Engineer: A methionine, paired with another beside an acidic patch, stands out at this site on Orphan protein from Photobacterium. The target sequence is: MDKQQAIYQIMSFGPERDSAFSIYLNAEPSADNAPFIVTKPLLIKVLNKYLTHEIDDDDLEQWANLINFRDDIDGDAIEDWLYALGNQEMMGNNGNKKANIERMLALLNHQ

The starting design, a 76-residue minibinder, is: PPGLRDIVVELSRGWRDDPEVAREASPEFRAAVDAFNAAVEAGSSRENRRAQRRYLHGISKAAPESFLRRVYERLQ

Modelled complex:
Amino acid sequence: MDKQQAIYQIMSFGPERDSAFSIYLNAEPSADNAPFIVTKPLLIKVLNKYLTHEIDDDDLEQWANLINFRDDIDGDAIEDWLYALGNQEMMGNNGNKKANIERMLALLNHQ
Amino acid sequence: PPGLRDIVVELSRGWRDDPEVAREASPEFRAAVDAFNAAVEAGSSRENRRAQRRYLHGISKAAPESFLRRVYERLQ
């Protein structure tokens, strides 16, 4: 798979995610490559994977922080959600993270 | 209601005026807040907005519990 396909596997928690990390991290930098854009539909997909227990709280936080720390991944379309997802300790106690994610998903689906 | 970023912008500008936060502030927290405040003042370019997200995360990792409590109270 190429670099953009590898980023998609990583960002979607796809079945080829583990092998995609090796490809992505070993990919040669290129000034001509456009960044991978994280869309609202992709965020919705990831939040649904959380709600179905395919990924956990740590996966969501690491996902948001990867977007924030990588120059080749563009999170502008979902910026407001990245603040909350990447900084769960600032969101208060962890007693109702599922309800918070459900609320986020409801807002995204009704925009 | 204000979102997390806006609350942290406000609290990061005034943290020295809160005696409990000021007493507990580590060098790492001070550095993270200074970087965040500088990125906020640098403007709203894509690069600066990403820097703000990175530095806000630095604040969350280094902040004293008193600062985190102020953030949580404002989110309610």

How do they meet?

Analyst: All structures and binding effects here are computed, not measured. The binder's helices 1 and 5 gather around target Met90 and Met91. Its arginine-rich helix 4 runs past target Asn68 and Tyr83 and faces the acidic Asp71, Asp74, Asp76 and Glu79.

Engineer: What happens with asparagine in place of the binder's Arg53?

Analyst: Arg53 hydrogen-bonds to target Asn68, forms a salt bridge with Glu79 and lies against Leu82 and Tyr83. The mutation is computed to be strongly unfavorable, and no reliable bound arrangement emerges. Asparagine probably lacks both the reach and the charge for this spot.

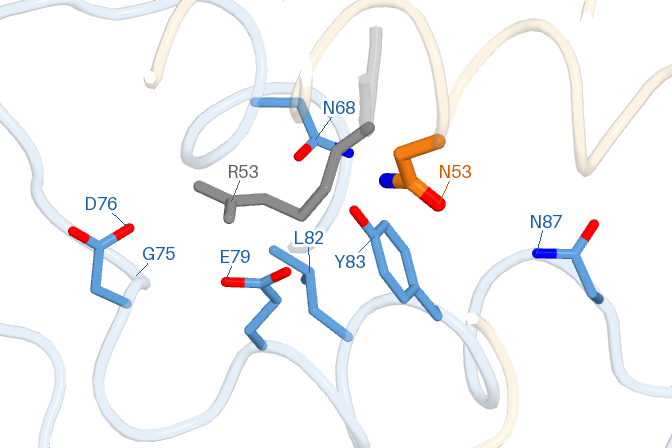
Asparagine in place of Arg53 near target Asn68, Glu79 and Tyr83, with the old side chain gray, the new one orange and target residues blue. Throughout, dashed lines are the polar contacts of just the one model drawn; only those that persist from model to model count as bonds in the text.

Engineer: And leucine in place of Arg53, with proline in place of Arg5?

Analyst: Besides the Arg53 contacts, this involves Arg5 resting on target Tyr83. The variant is a far poorer predicted binder, again without a dependable placement. Leucine cannot form a salt bridge and proline may disturb helix 1, so either could be responsible.

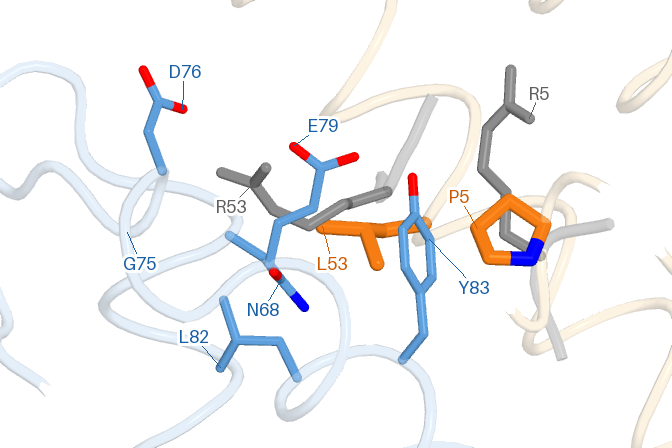
Leucine in place of Arg53 and proline in place of Arg5, with target Asn68, Glu79 and Tyr83.

Engineer: What about tryptophan in place of both Leu4 and Arg5?

Analyst: Both touch target Tyr83, and Leu4 also meets Met90 and Met91. The pair is computed to be highly unfavorable. How the chains would meet is uncertain, though such large rings may crowd the site.

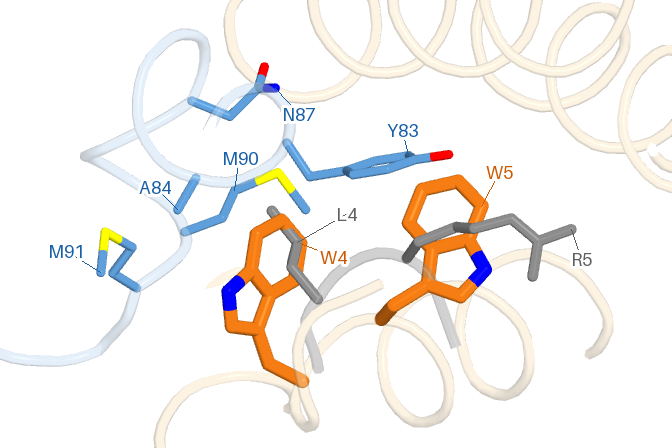
Tryptophan in place of Leu4 and Arg5, with target Tyr83, Met90 and Met91.

Engineer: Suppose we put phenylalanine in place of Leu56 and valine in place of Leu68?

Analyst: Both leucines contact target Met90, and Leu56 also touches Tyr83 and Asn87. This is a better predicted binder and becomes the best design so far. Phe56 keeps Tyr83 and Asn87, Val68 stays on Met90, and binder Arg54 gains a salt bridge to target Asp71. The binder may settle more comfortably, but neither mutation can be credited alone.

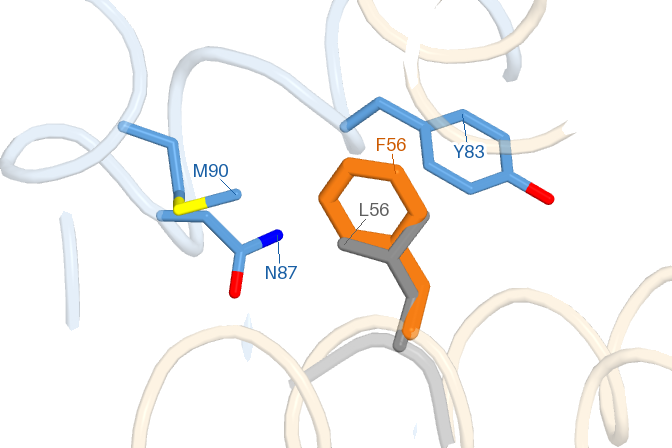
Phenylalanine in place of Leu56, with target Tyr83, Asn87 and Met90.

Engineer: From there, glutamine in place of Phe56 and lysine in place of Tyr72?

Analyst: Phe56 lies on target Tyr83 and Asn87, and Tyr72 on Met91 and Gly92. The result is a much poorer predicted binder. Gln56 retains only Tyr83, Lys72 touches Met90 and Gly92, and the salt bridges to target Asp71 vanish. Losing both rings may weaken the nonpolar packing.

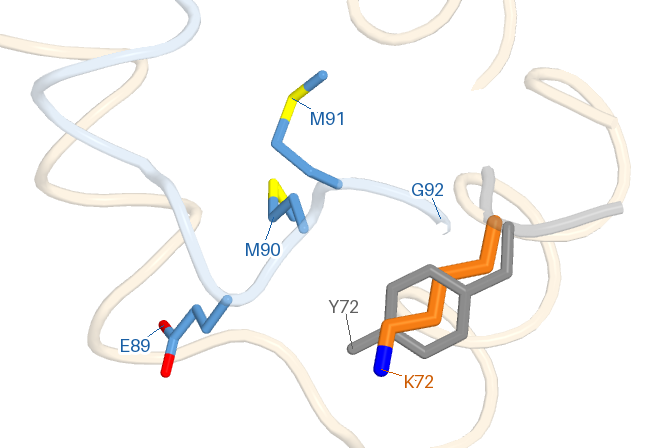
Lysine in place of Tyr72, with target Met90, Met91 and Gly92.

Engineer: How about lysine in place of Arg50 and arginine in place of Tyr72?

Analyst: Arg50 touches target Asn68 and pairs with Asp71, while Tyr72 covers Met91 and Gly92. The combination is computed to be favorable, so it is now the best design so far. Lys50 hydrogen-bonds to the target backbone at Ile67, Arg70 and Ile73, and Arg72 to that of Glu89. Backbone carbonyls at a helix end welcome positive groups, which may explain the joint gain.

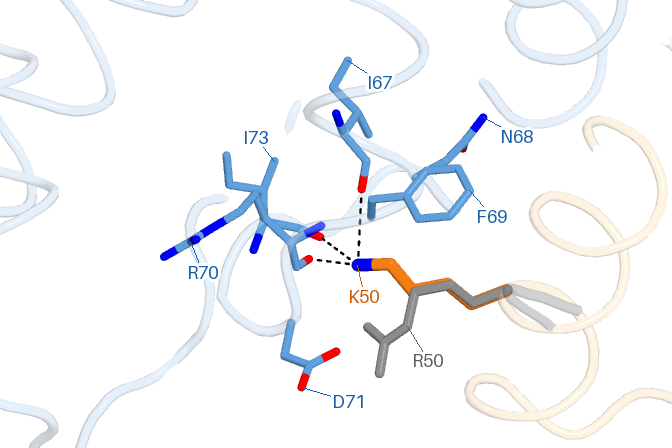
Lysine in place of Arg50, with target Ile67, Arg70, Asp71 and Ile73.

Engineer: What does leucine in place of Phe56 do, restoring the original residue?

Analyst: The ring sits against target Tyr83 and Asn87. Swapping it gives a better predicted binder, which carries forward with Val68, Lys50 and Arg72. Leu56 touches only Tyr83, while binder Leu4 reaches target Asn87 and His57 regains target Asn65. The smaller side chain probably lets its neighbors fit, suggesting that phenylalanine was not the source of the earlier gain.

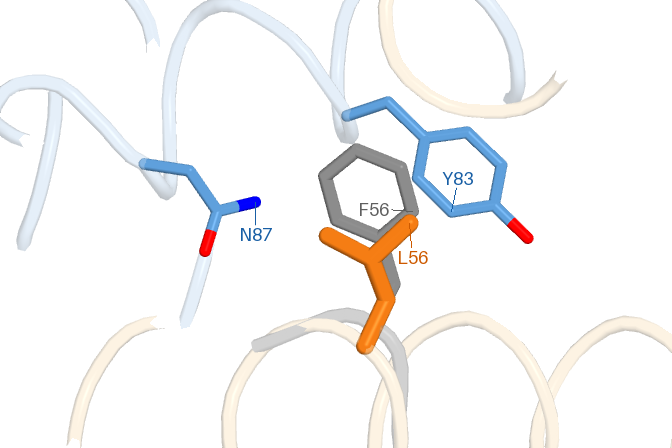
Leucine in place of Phe56, with target Tyr83 and Asn87.

Engineer: And a charge reversal, glutamate in place of Arg46?

Analyst: Arg46 forms salt bridges with target Asp74 and Asp76. The mutation is computed to be roughly neutral and is not kept. Glu46 sits near those like charges, so the contacts don't explain the tolerance. Perhaps water screens this edge of the interface.

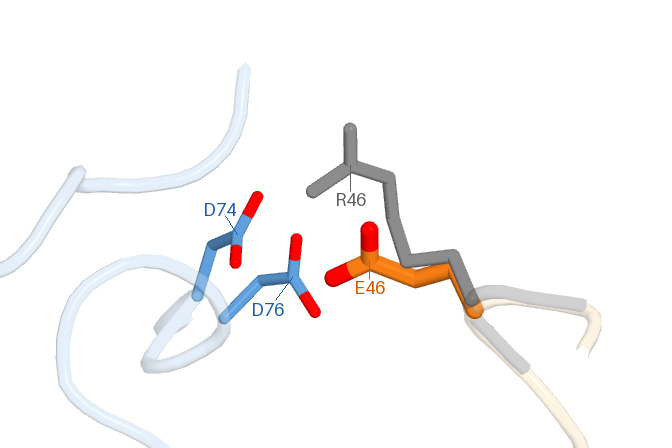
Glutamate in place of Arg46, with target Asp74 and Asp76.

Engineer: What of proline in place of Val8 and histidine in place of Arg54?

Analyst: Val8 grazes target Met90. Arg54 bonds to the target's Asn68 backbone, leans on Phe69 and pairs with Asp71. Together the mutations are computed to be very unfavorable. His54 keeps only Phe69, Pro8 meets Met91, and Leu4 leaves target Met90. Lost polar contacts and a distorted helix 1 are both plausible causes.

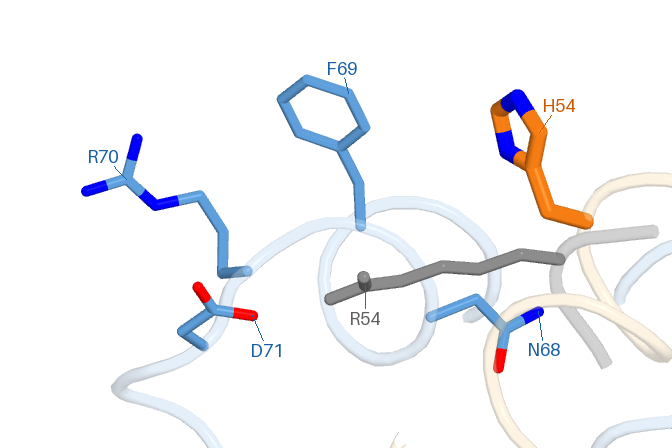
Histidine in place of Arg54, with target Asn68, Phe69 and Asp71.

Engineer: Alanine in place of Arg53, with tyrosine in place of Leu75?

Analyst: Arg53 still spans target Asn68, Glu79, Leu82 and Tyr83, and Leu75 touches Met91. This variant is a far poorer predicted binder. Tyr75 stays on Met91, but Ala53 merely rests against Asn68 and Tyr83. The missing hydrogen bond and salt bridge are likely culprits, though tyrosine may contribute.

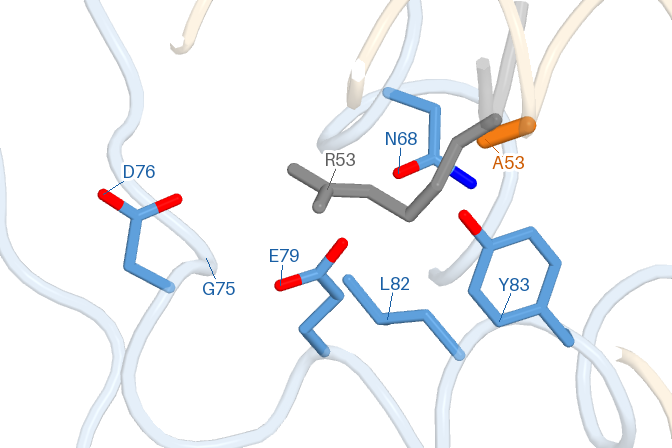
Alanine in place of Arg53, with target Asn68, Glu79, Leu82 and Tyr83.

Engineer: What if helix 5 gets asparagine in place of Val68 and tyrosine in place of Val71?

Analyst: Both valines press against target Met90. Replacing them is computed to be strongly unfavorable. The new residues still touch Met90, but binder Leu4 abandons both methionines for target Asp80. Added polarity and bulk seem to rearrange this nonpolar cluster.

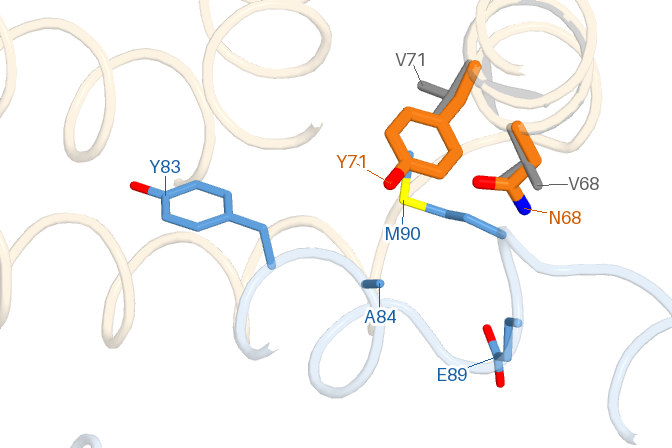
Asparagine in place of Val68 and tyrosine in place of Val71 near target Met90, with the old binder overlaid on the new pose.

Engineer: And tyrosine in place of Val8 by itself?

Analyst: Val8 makes only glancing contact with target Met90. With tyrosine, the design is a much poorer predicted binder. The ring lies on Met90, while binder Leu4 and Ser60 lose it. One enlarged contact apparently displaces others.

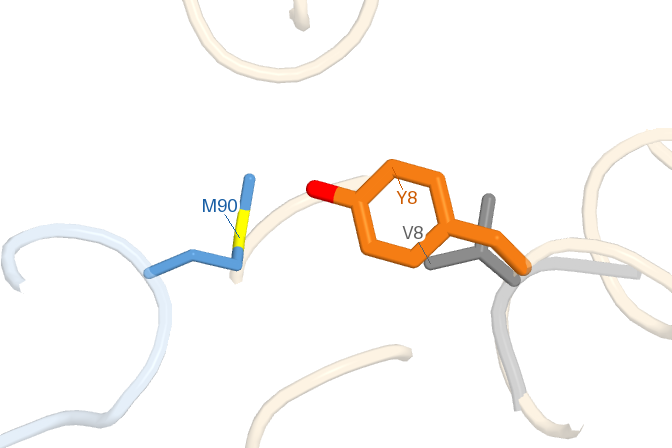
Tyrosine in place of Val8, with target Met90.

Engineer: How do tyrosine in place of Arg49 and alanine in place of Arg72 fare?

Analyst: Arg49 pairs with target Asp76 and Glu79, and Arg72 bonds to the Glu89 backbone and touches Gly92. The change is computed to be highly unfavorable. Tyr49 lies against Glu79 without a salt bridge, and Ala72 just brushes Met90. Either lost polar anchor could account for it.

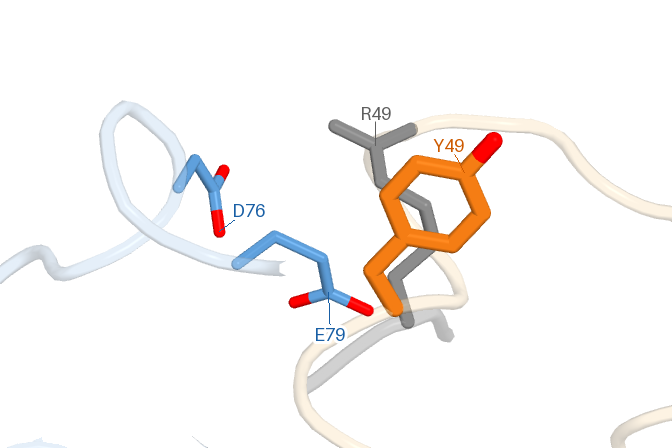
Tyrosine in place of Arg49, with target Asp76 and Glu79.

Engineer: What about methionine in place of Leu4 and glutamate in place of Arg54?

Analyst: Leu4 contacts target Asn87, Met90 and Met91, and Arg54 engages Asn68, Phe69 and Asp71. The variant is a poorer predicted binder. Met4 adds Tyr83 and Ala84, but Glu54 keeps only Phe69. Binder Lys50 turns to target Asp71 and gives up its earlier backbone bonds, so the charge reversal may outweigh the extra packing.

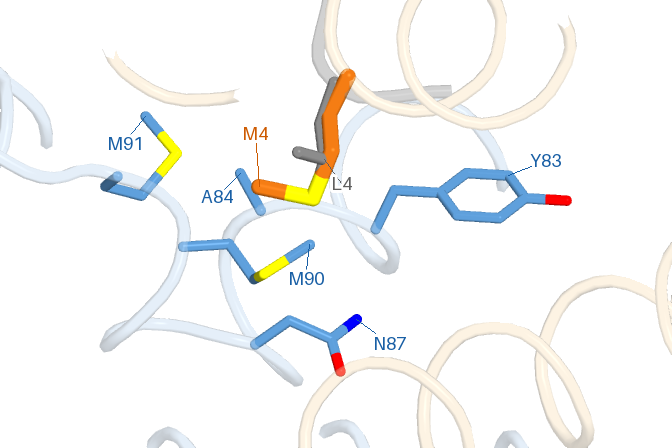
Methionine in place of Leu4, with target Tyr83, Ala84, Met90 and Met91.

Engineer: Phenylalanine in place of Leu56, now with isoleucine in place of Leu75?

Analyst: Leu56 touches target Tyr83, and Leu75 touches Met91. These mutations are computed to be unfavorable. Ile75 holds Met91, while Phe56 takes over target Asn87 from binder Leu4. That fits the earlier preference for leucine at 56, and leaves isoleucine's effect unclear.

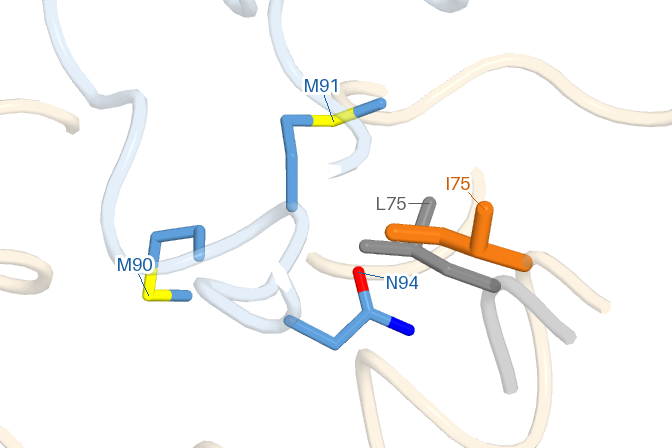
Isoleucine in place of Leu75, with target Met90, Met91 and Asn94.

Engineer: Does phenylalanine in place of His57 matter?

Analyst: His57 lies against target Asn65 and Phe69 and hydrogen-bonds to Asn87 and the Gly86 backbone. The variant is about as good a predicted binder, and histidine stays. Phe57 keeps the packing without the bonds, while binder Ser60 picks up a bond to target Asn87, possibly compensating.

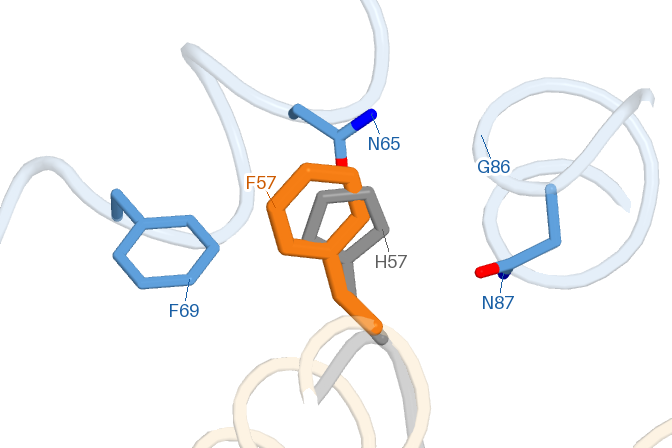
Phenylalanine in place of His57, with target Asn65, Phe69, Gly86 and Asn87.

Engineer: And proline in place of Arg54?

Analyst: The arginine links the target's Asn68 backbone, Phe69 and Asp71. Proline is computed to be very unfavorable. It keeps only Phe69, and binder Arg49 loses its salt bridge to target Asp76. Beyond removing a charge, proline probably strains helix 4.

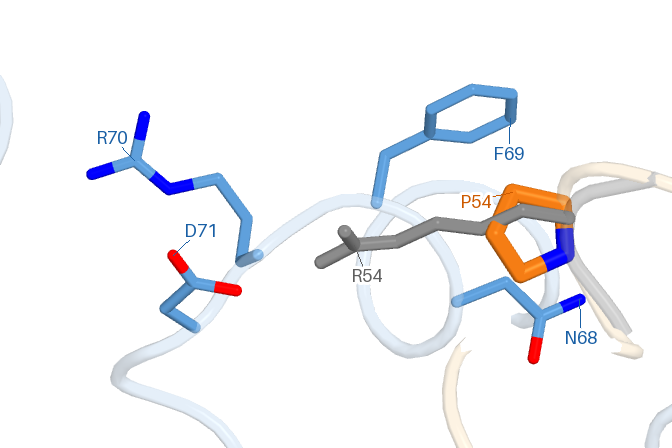
Proline in place of Arg54, with target Asn68, Phe69 and Asp71.

Engineer: What happens with asparagine in place of Val8 and phenylalanine in place of Arg53?

Analyst: Val8 skims target Met90, and Arg53 bonds to Asn68 and Glu79. This makes a far poorer predicted binder. Asn8 still skims Met90, but the binder shifts, with Phe53 reaching Ala64 and Asn65 and losing Glu79. Ring packing seems no substitute for arginine's polar contacts, although Asn8 may share the blame.

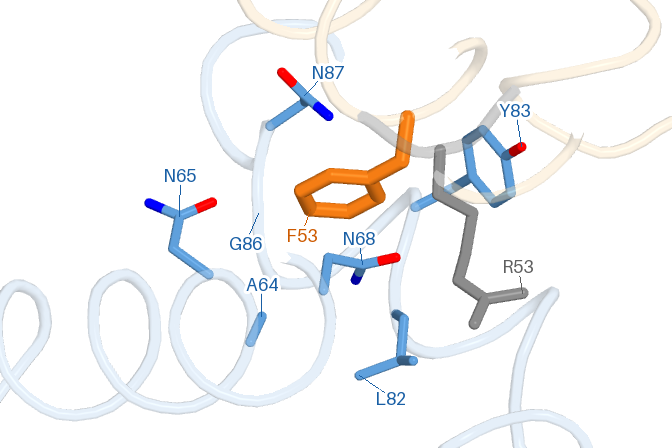
Phenylalanine in place of Arg53, with target Ala64, Asn65, Asn68 and Tyr83.

Engineer: And methionine in place of Arg49, with tyrosine in place of His57?

Analyst: Arg49 pairs with target Asp76 and Glu79, and His57 contacts Asn65, Phe69, Gly86 and Asn87. The pair is computed to be strongly unfavorable. Met49 finds no lasting partner, Tyr57 only grazes Tyr83, Gly86 and Asn87, and binder Arg54 loses its polar contacts. Since phenylalanine is tolerated at 57, the missing charge or tyrosine's hydroxyl may be responsible.

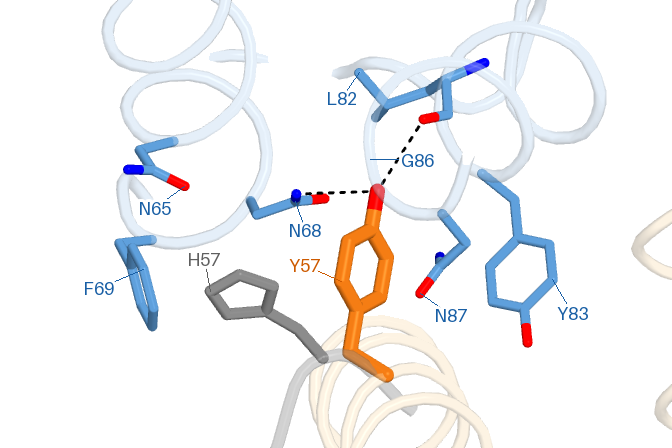
Tyrosine in place of His57, with target Tyr83, Gly86 and Asn87.

Engineer: Which design is best overall?

Analyst: The one with lysine in place of Arg50, valine in place of Leu68 and arginine in place of Tyr72, retaining Leu56. It is a far better predicted binder than the start, with a confidently modelled interface. Its sequence is: PPGLRDIVVELSRGWRDDPEVAREASPEFRAAVDAFNAAVEAGSSRENRKAQRRYLHGISKAAPESFVRRVRERLQ

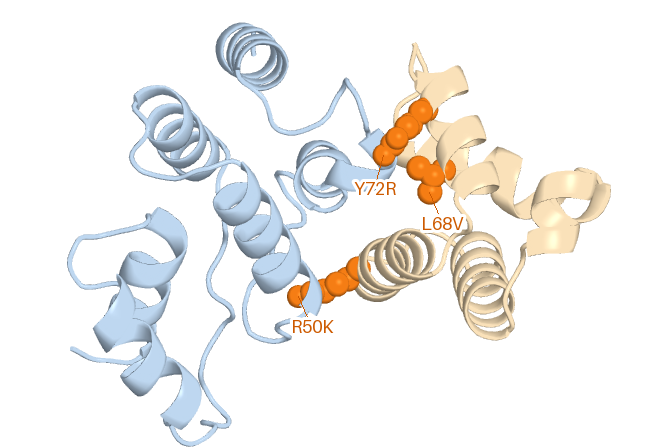
The final complex, with the target pale blue, the binder pale orange and side chains that differ from the start as orange spheres.

Engineer: So what does this target want from a binder?

Analyst: The predictions favor long, positive side chains on helix 4: Arg53 between target Asn68 and Glu79, Arg54 toward Asp71, and Arg49 toward Asp76 and Glu79. Binder Lys50 and Arg72, supported only as a pair, donate hydrogen bonds to the target backbone. Binder position 46 tolerates charge reversal, and 57 accepts histidine or phenylalanine.

Around target Tyr83, Met90 and Met91, the predictions favor modest nonpolar side chains, namely the binder's Leu4, Val8, Leu56, Val68, Val71 and Leu75. They disfavor crowding that cluster with large rings, putting proline in the contacting helices, and stripping the positive charge from the middle of helix 4.